Side-chain substitutions in a minibinder against a GAF domain

How can a small protein cover a largely helical surface where nonpolar side chains lie beside charged ones? Hydrocarbon tends to shed water readily, whereas a charge needs either water or a polar partner. This is the problem posed by the target, a GAF domain-containing protein from Streptosporangiaceae.

Target sequence: MASDAPSVLENILTGMADLAGVDGAALMLLDGQDRLRAIGATDDDGVLLESAQESVGDGPAIESAASGGLVAIPDLHAARPVGFPNVAVHAPPVRAVLSVPLIEDRELIGVLDFYARDGRVWDRTEAEAGARLGELMVIVLQVLAEIRTDRAPSGQL

Starting minibinder, 68 residues: DKLQEIVEMLFKETIDNGYYRRLEKLVKFARKVAKEDPEFYEFVRRFAKRVNNDVAKYLFRKYIEPLR

In silico complex, binder last:
């Protein structure tokens, strides 16, 4: 029963992927050493995508974090500079990626990746929708952090 | 719709737990969407009518009601 129930974060990522009209979503957060850490994903392909970027130290999420801007990749498998074939080999089904920087009070805290298993040219409307979902994700993360703080030491009320 | 589901869950969590700073950020986010989406505006308006929390009522009055 419990192992069959997705986490709150997984449910939210799934809902955001649906809203963005993509095949999945995945989350990376900065650690105390400014390294992006894979946190969660809607499915195994998202896990592969994020762990590949973490391990290689390259990819659309890494570039998004560095620039503070959206990074829109129509096909991850394309040759450089368009794609990231060094990342793509570790997440073969992943093609299109939209990386959205997560910014709280002017500070980067992570990156939200949307991905599709087919190539896609990201238009302005899709990029704007992704950015708005990134704003919502920041609020989600803040609320989840508040809940965690209140439950230690288990006295919520 | 999935957006409404996510936002409603966040409204309930922030109100029920008293996370009023986060609720204010959420209401401002909802205002931005409601400006562009009449169905979402109606969702927020209906939620605001059901809410029993005085801080939430104040925030909805401040940020959402002026859109009308």
């Amino acid at each position: 029963m419990a192992s069959d129930a997705p986490s709150v974060l997984e449910n939210i990522l799934t809902g955001m992927a649906d809203l963005a009209g993509v095949d999945g979503a995945a989350l990376m957060l900065l650690d105390g050493q400014d390294r992006l850490r894979a946190i969660g994903a809607t499915d195994d392909d998202g896990v592969l995508l994020e762990s590949a970027q973490e391990s290689v130290g390259d990819g659309p999420a890494i570039e998004s974090a560095a620039s503070g801007g959206l990074v829109a990749i129509p096909d991850l498998h394309a040759a450089r500079p368009v794609g990231f074939p060094n990342v793509a080999v570790h997440a073969p089904p992943v093609r299109a990626v939209l990386s959205v920087p997560l910014i709280e009070d002017r500070e980067l805290i992570g990156v939200l990746d949307f991905y599709a298993r087919d190539g896609r040219v990201w238009d302005r409307t899709e990029a704007e929708a992704g950015a708005r979902l990134g704003e919502l994700m920041v609020i989600v993360l803040q609320v989840l952090a508040e809940i965690r703080t209140d439950r230690a030491p288990s006295g919520q009320l | 719709d999935k957006l409404q589901e996510i936002v409603e869950m966040l409204f309930k969590e922030t109100i029920d737990n008293g996370y009023y700073r986060r609720l204010e950020k959420l209401v401002k986010f909802a205002r931005k969407v409601a400006k562009e989406d009449p169905e979402f505006y109606e969702f927020v308006r209906r939620f605001a009518k059901r809410v029993n929390n005085d801080v939430a009522k104040y925030l909805f009055r401040k940020y959402i009601e002026p859109l009308r």

All structures and outcomes here are computed predictions, not experimental measurements. Each variant is made from, and compared with, the best design so far, called the reference. Substitutions are always in the binder.

1. Where does the E36Q variant land relative to the reference? Result: Far below it in the prediction. E36, on binder helix 2, forms a salt bridge with target R132. Glutamine is similar in size but neutral, and only grazes that arginine, which suggests that the charge matters.

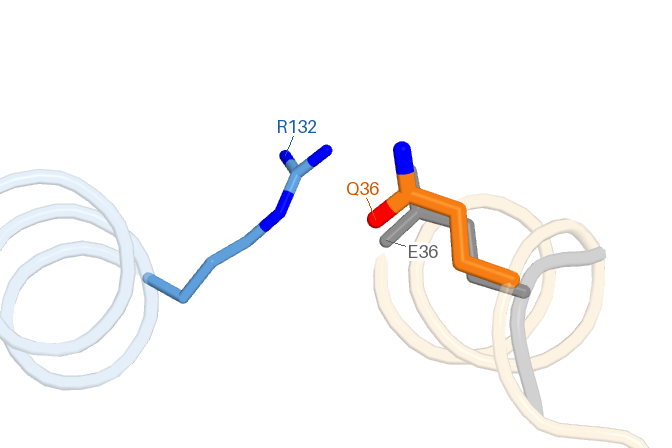
E36Q beside target R132, with the old side chain gray, the new one orange and the target blue. Only one of the repeated predictions is pictured each time, with dashes for its possible hydrogen bonds; the description keeps to bonds found in a majority of the models.

2. Does E36G disrupt the binder's association with the target? Result: Yes, predicted association weakens. Glycine has no side chain to reach target R132, so the lost salt bridge is again the likely cost. The contacts do not explain why glycine does less harm than glutamine.

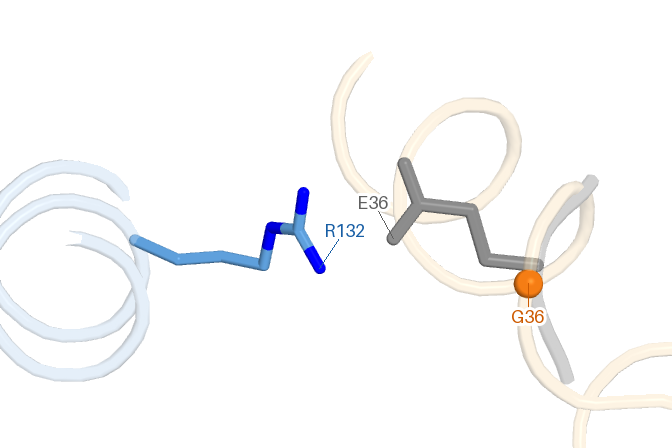
E36G, shown with target R132.

3. Is binding preserved in the L3F variant? Result: No, predicted binding is greatly reduced. L3, on binder helix 1, rests against target L19. Phenylalanine keeps that contact and also reaches target L133 and L136. Despite touching more, the broad ring may fit this spot less comfortably than leucine.

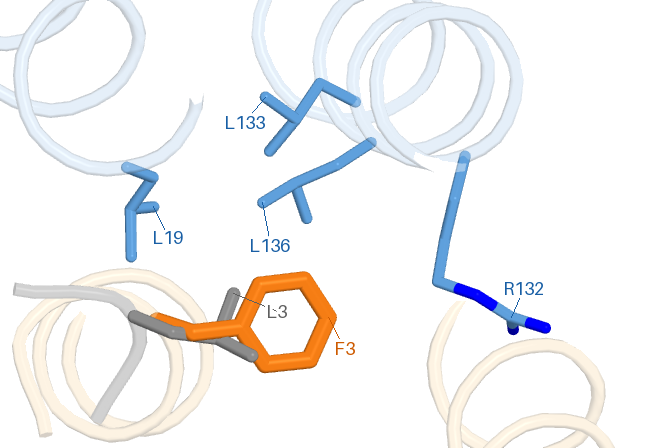
L3F with target L19, R132, L133 and L136.

4. Does binding survive I6L intact? Result: No, it is predicted to weaken sharply. I6, on helix 1, lies against target G15 and L136. Leucine trades G15 for target I12, while binder M9 loses its own contact with I12. Moving the side chain's branch point apparently upsets the neighboring packing.

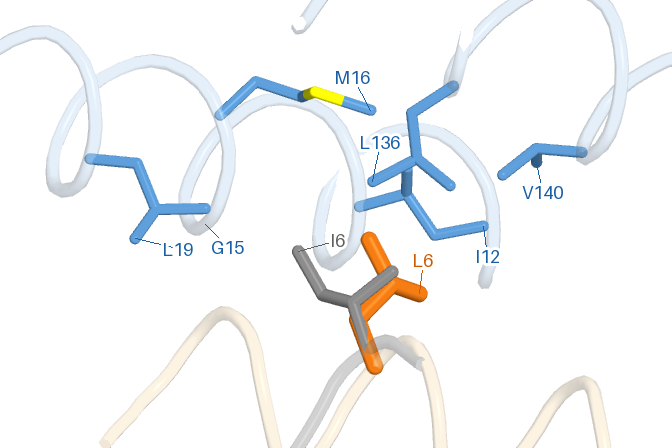
I6L with target residues including I12, G15 and L136.

5. Where does E13F land relative to the reference? Result: Far below it, as modelled. E13, on helix 1, just brushes target V143 and I147. With phenylalanine, the binder cannot be placed reliably on the target. The ring may be too bulky here, though no dependable contacts confirm this.

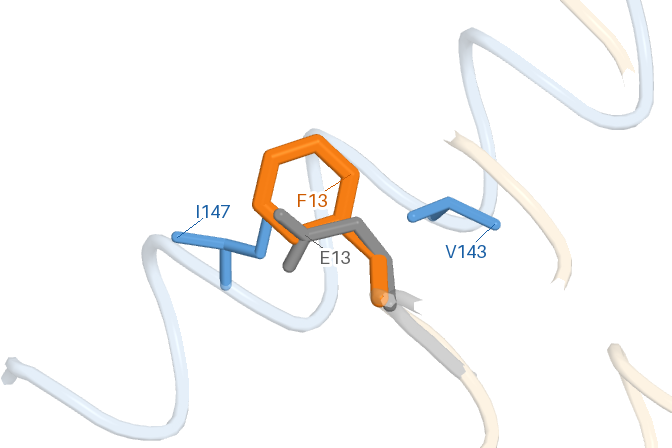
E13F with target V143 and I147.

6. Does Y19N disrupt association? Result: Yes, severely in the prediction. Y19, in a binder loop, lies against target E146, I147 and D150 and hydrogen-bonds to D150. Asparagine instead hydrogen-bonds to E146, and binder R22 gains a hydrogen bond to target Q142. These links seem a poor exchange for the ring's broad contact and its bond to D150.

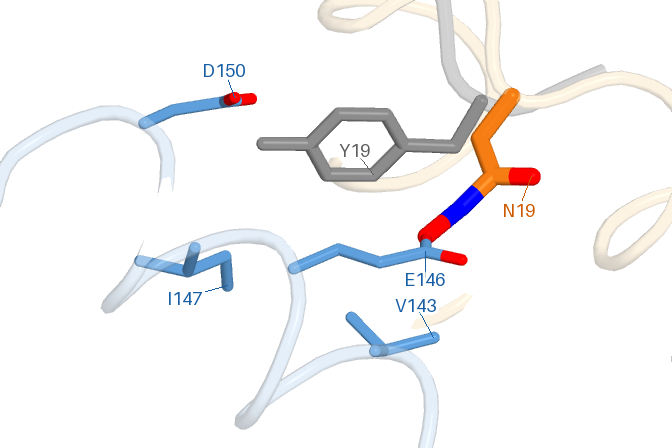
Y19N with target V143, E146, I147 and D150.

7. Is binding preserved with K25R? Result: No, computed binding is reduced. K25, on helix 2, forms a salt bridge with target D105. Arginine keeps the bridge and adds contact with target I139, so the contacts leave the decline unexplained.

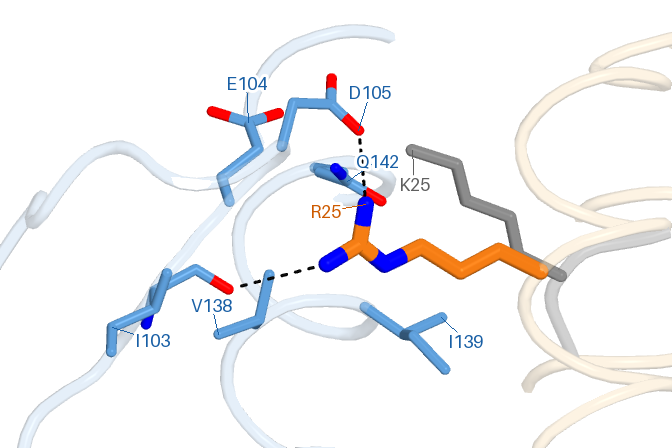
K25R with target residues including D105, I139 and Q142.

8. Does binding survive N17G intact? Result: Yes, and it is predicted to improve. Neither residue at this position, late in helix 1, holds a lasting contact with the target, but binder E13 now settles against target I147. Glycine may ease the backbone's turn into the following loop. This variant becomes the reference.

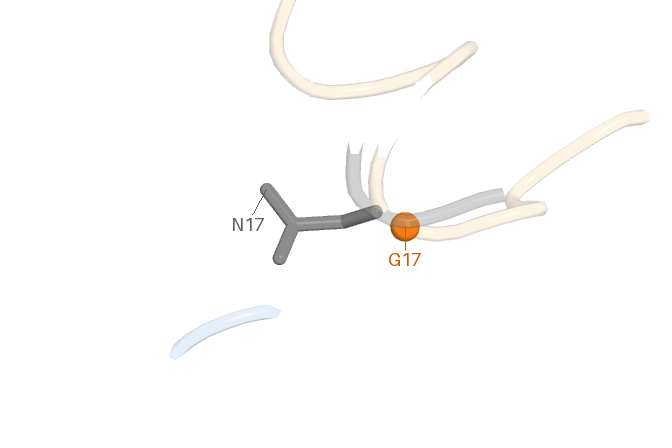
N17G, with no target residue near enough to draw.

9. Where does K32L land relative to the reference? Result: It is predicted to fall far below. K32, on helix 2, pairs with the negative charge of target E135. Leucine cannot form that salt bridge, a plausible cause of the loss, although the variant yields no trustworthy bound structure to inspect.

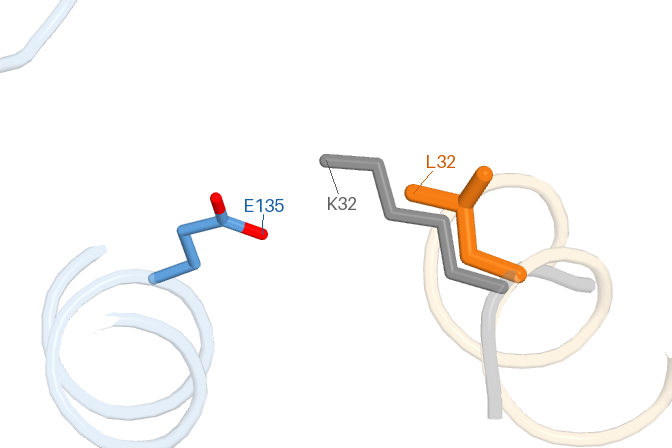
K32L beside target E135.

10. Do E13A and F29Y together disrupt association? Result: No, predicted association is promoted. E13 rests on target I147, whereas alanine only skims V143 and I147. On helix 2, F29 lies against target R132, E135, L136 and I139. Tyrosine occupies much the same patch and adds a hydrogen bond to the backbone of R132. Its hydroxyl may help anchor the ring, but neither substitution is tested alone, so neither can take the credit. Both enter the reference.

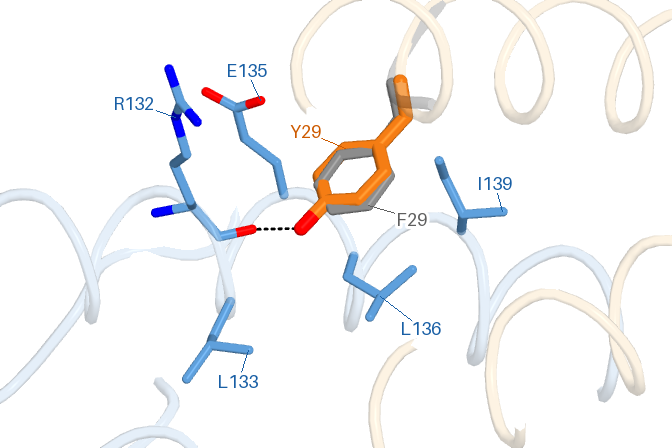
F29Y with target R132, L133, E135, L136 and I139.

11. Is binding preserved in the M9E variant? Result: No, modelled binding drops steeply. M9, on helix 1, covers target I12, while glutamate finds no stable partner. The binder shifts, its I6 leaves target L136, and its R22 and E36 lose salt bridges to target E104 and R132, respectively. A charge seems ill suited to this nonpolar patch.

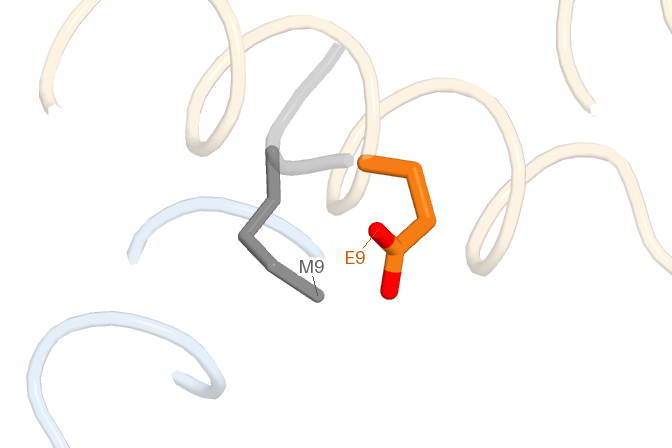
M9E, with the old binder laid onto the new pose and no target residue close enough to draw.

12. Does binding survive N52K intact? Result: Yes, predicted binding is about the same. Neither asparagine nor lysine in this binder loop engages the target consistently, which probably explains why the added charge is tolerated. The reference keeps N52.

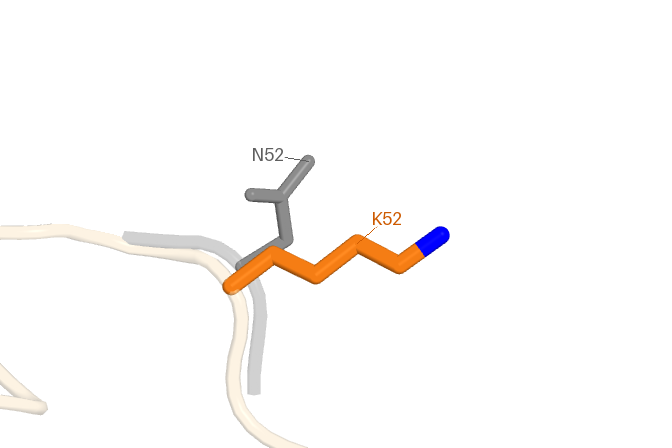
N52K, with no target residue within drawing range.

13. Where does K25P land relative to the reference? Result: On par in the prediction. Proline gives up the salt bridge to target D105 and makes only glancing contact with target I139. The bridge therefore looks dispensable, unless proline compensates in some way the contacts do not show. The reference keeps K25.

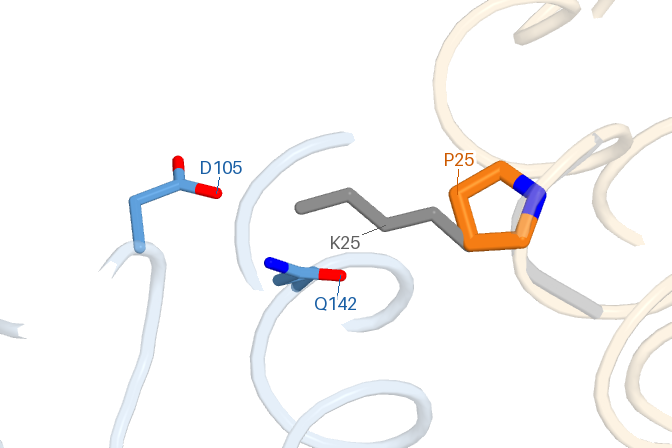
K25P with target D105 and Q142.

14. Does L3P disrupt association? Result: Yes, predicted association is badly disrupted. Leucine sits against target L19, while the proline variant has no convincing bound arrangement. Proline lacks leucine's reach and restricts the backbone, and either could hurt at the start of helix 1.

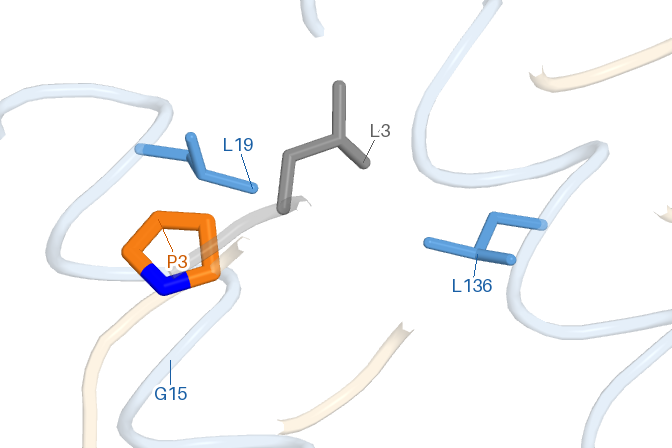
L3P with target G15, L19 and L136.

15. Is binding preserved when L3I and K25R are combined? Result: No, it is predicted to be much reduced. Isoleucine still touches target L19, and arginine keeps the bridge to target D105 while reaching I139, so the contacts offer no clear cause. K25R alone is unfavorable in an earlier reference, and the share due to L3I is unknown.

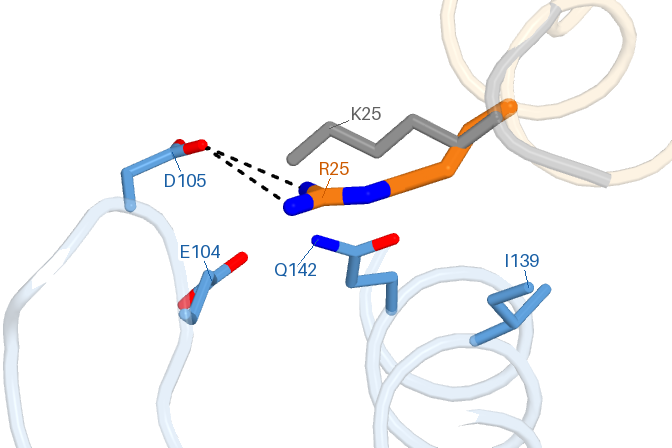
K25R with target E104, D105, I139 and Q142.

16. Does binding survive K25Y with L26K? Result: No, computed binding weakens greatly. In the reference, K25 pairs with target D105 and its helix 2 neighbor L26 meets target I139. The variant's placement is too uncertain to read contacts from. Since K25P loses the bridge without harm, a charge facing I139 is a reasonable suspect, but the tyrosine could also contribute.

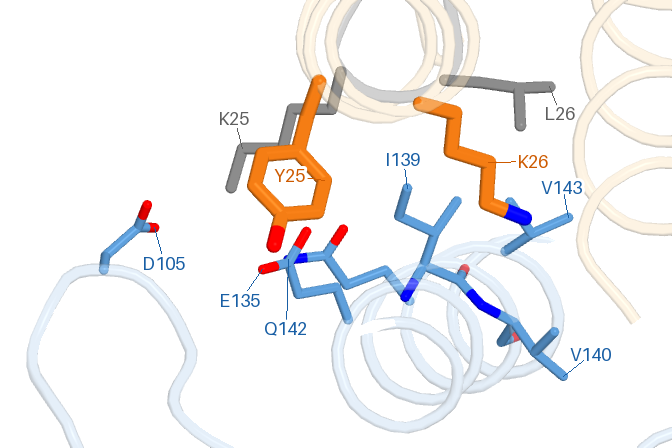
K25Y and L26K laid onto the earlier design's pose, with target residues including D105 and I139.

17. Where does the variant with V7F and Y19R land? Result: Far below the reference, as predicted. V7, on helix 1, scarcely reaches target L136, while Y19 spans target E146, I147 and D150. No reliable complex emerges for the variant. Losing the tyrosine may hurt, as with Y19N, but its effect cannot be separated from that of added bulk at position 7.

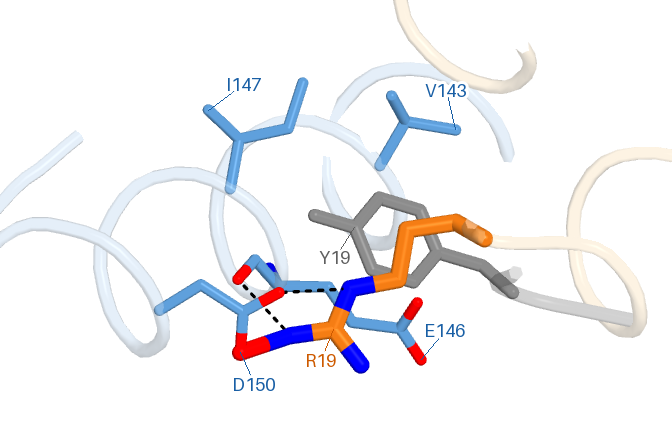
Y19R with target V143, E146, I147 and D150.

18. Does R22P disrupt association? Result: No, association is predicted to strengthen. R22, early in helix 2, forms salt bridges with target E104 and E146 and leans on Q142 and E146. Proline retains only the Q142 contact, while binder K25 gains contact with target I139. Proline often suits a helix's first turn, and its rigidity may outweigh the lost bridges. This variant becomes the reference.

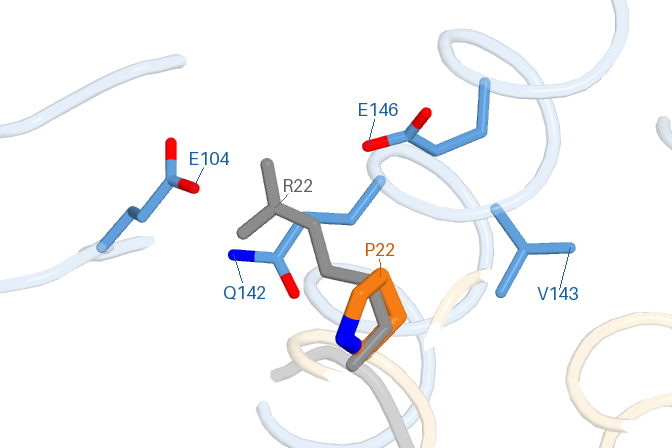
R22P with target E104, Q142, V143 and E146.

The best design overall carries E13A, N17G, R22P and F29Y. It is predicted to be far better than the start, and its interface is modelled with confidence.

Final sequence: DKLQEIVEMLFKATIDGGYYRPLEKLVKYARKVAKEDPEFYEFVRRFAKRVNNDVAKYLFRKYIEPLR

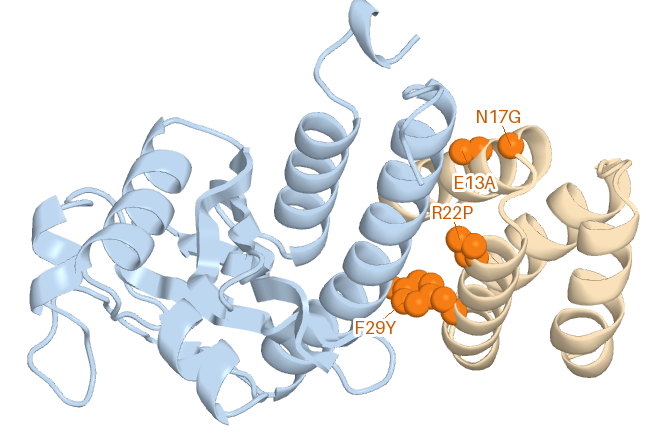
The final complex, with the target pale blue, the binder pale orange and side chains that differ from the start as orange spheres.

What does this target want from a binder? On helix 1, the predictions favor nonpolar side chains of particular shapes: L3 against target L19, I6 against target G15 and L136, and M9 against target I12. Binder L10 and L26 extend this surface to target V140, V143 and I139, though neither is varied alone. Tyrosines at binder positions 19 and 29 combine packing with hydrogen bonds, and complementary charges are favored at K32 and E36, opposite target E135 and R132.

Around the loop between helices 1 and 2, the predictions favor glycine at 17 and proline at 22, possibly for their backbone effects. Alanine at 13 is favored in company with Y29. The predictions argue against phenylalanine at 3 or 13, proline at 3, leucine at 6, a negative charge at 9, replacing Y19, and neutralizing 32 or 36. At 25, proline serves about as well as lysine, while arginine fares worse despite touching more of the target.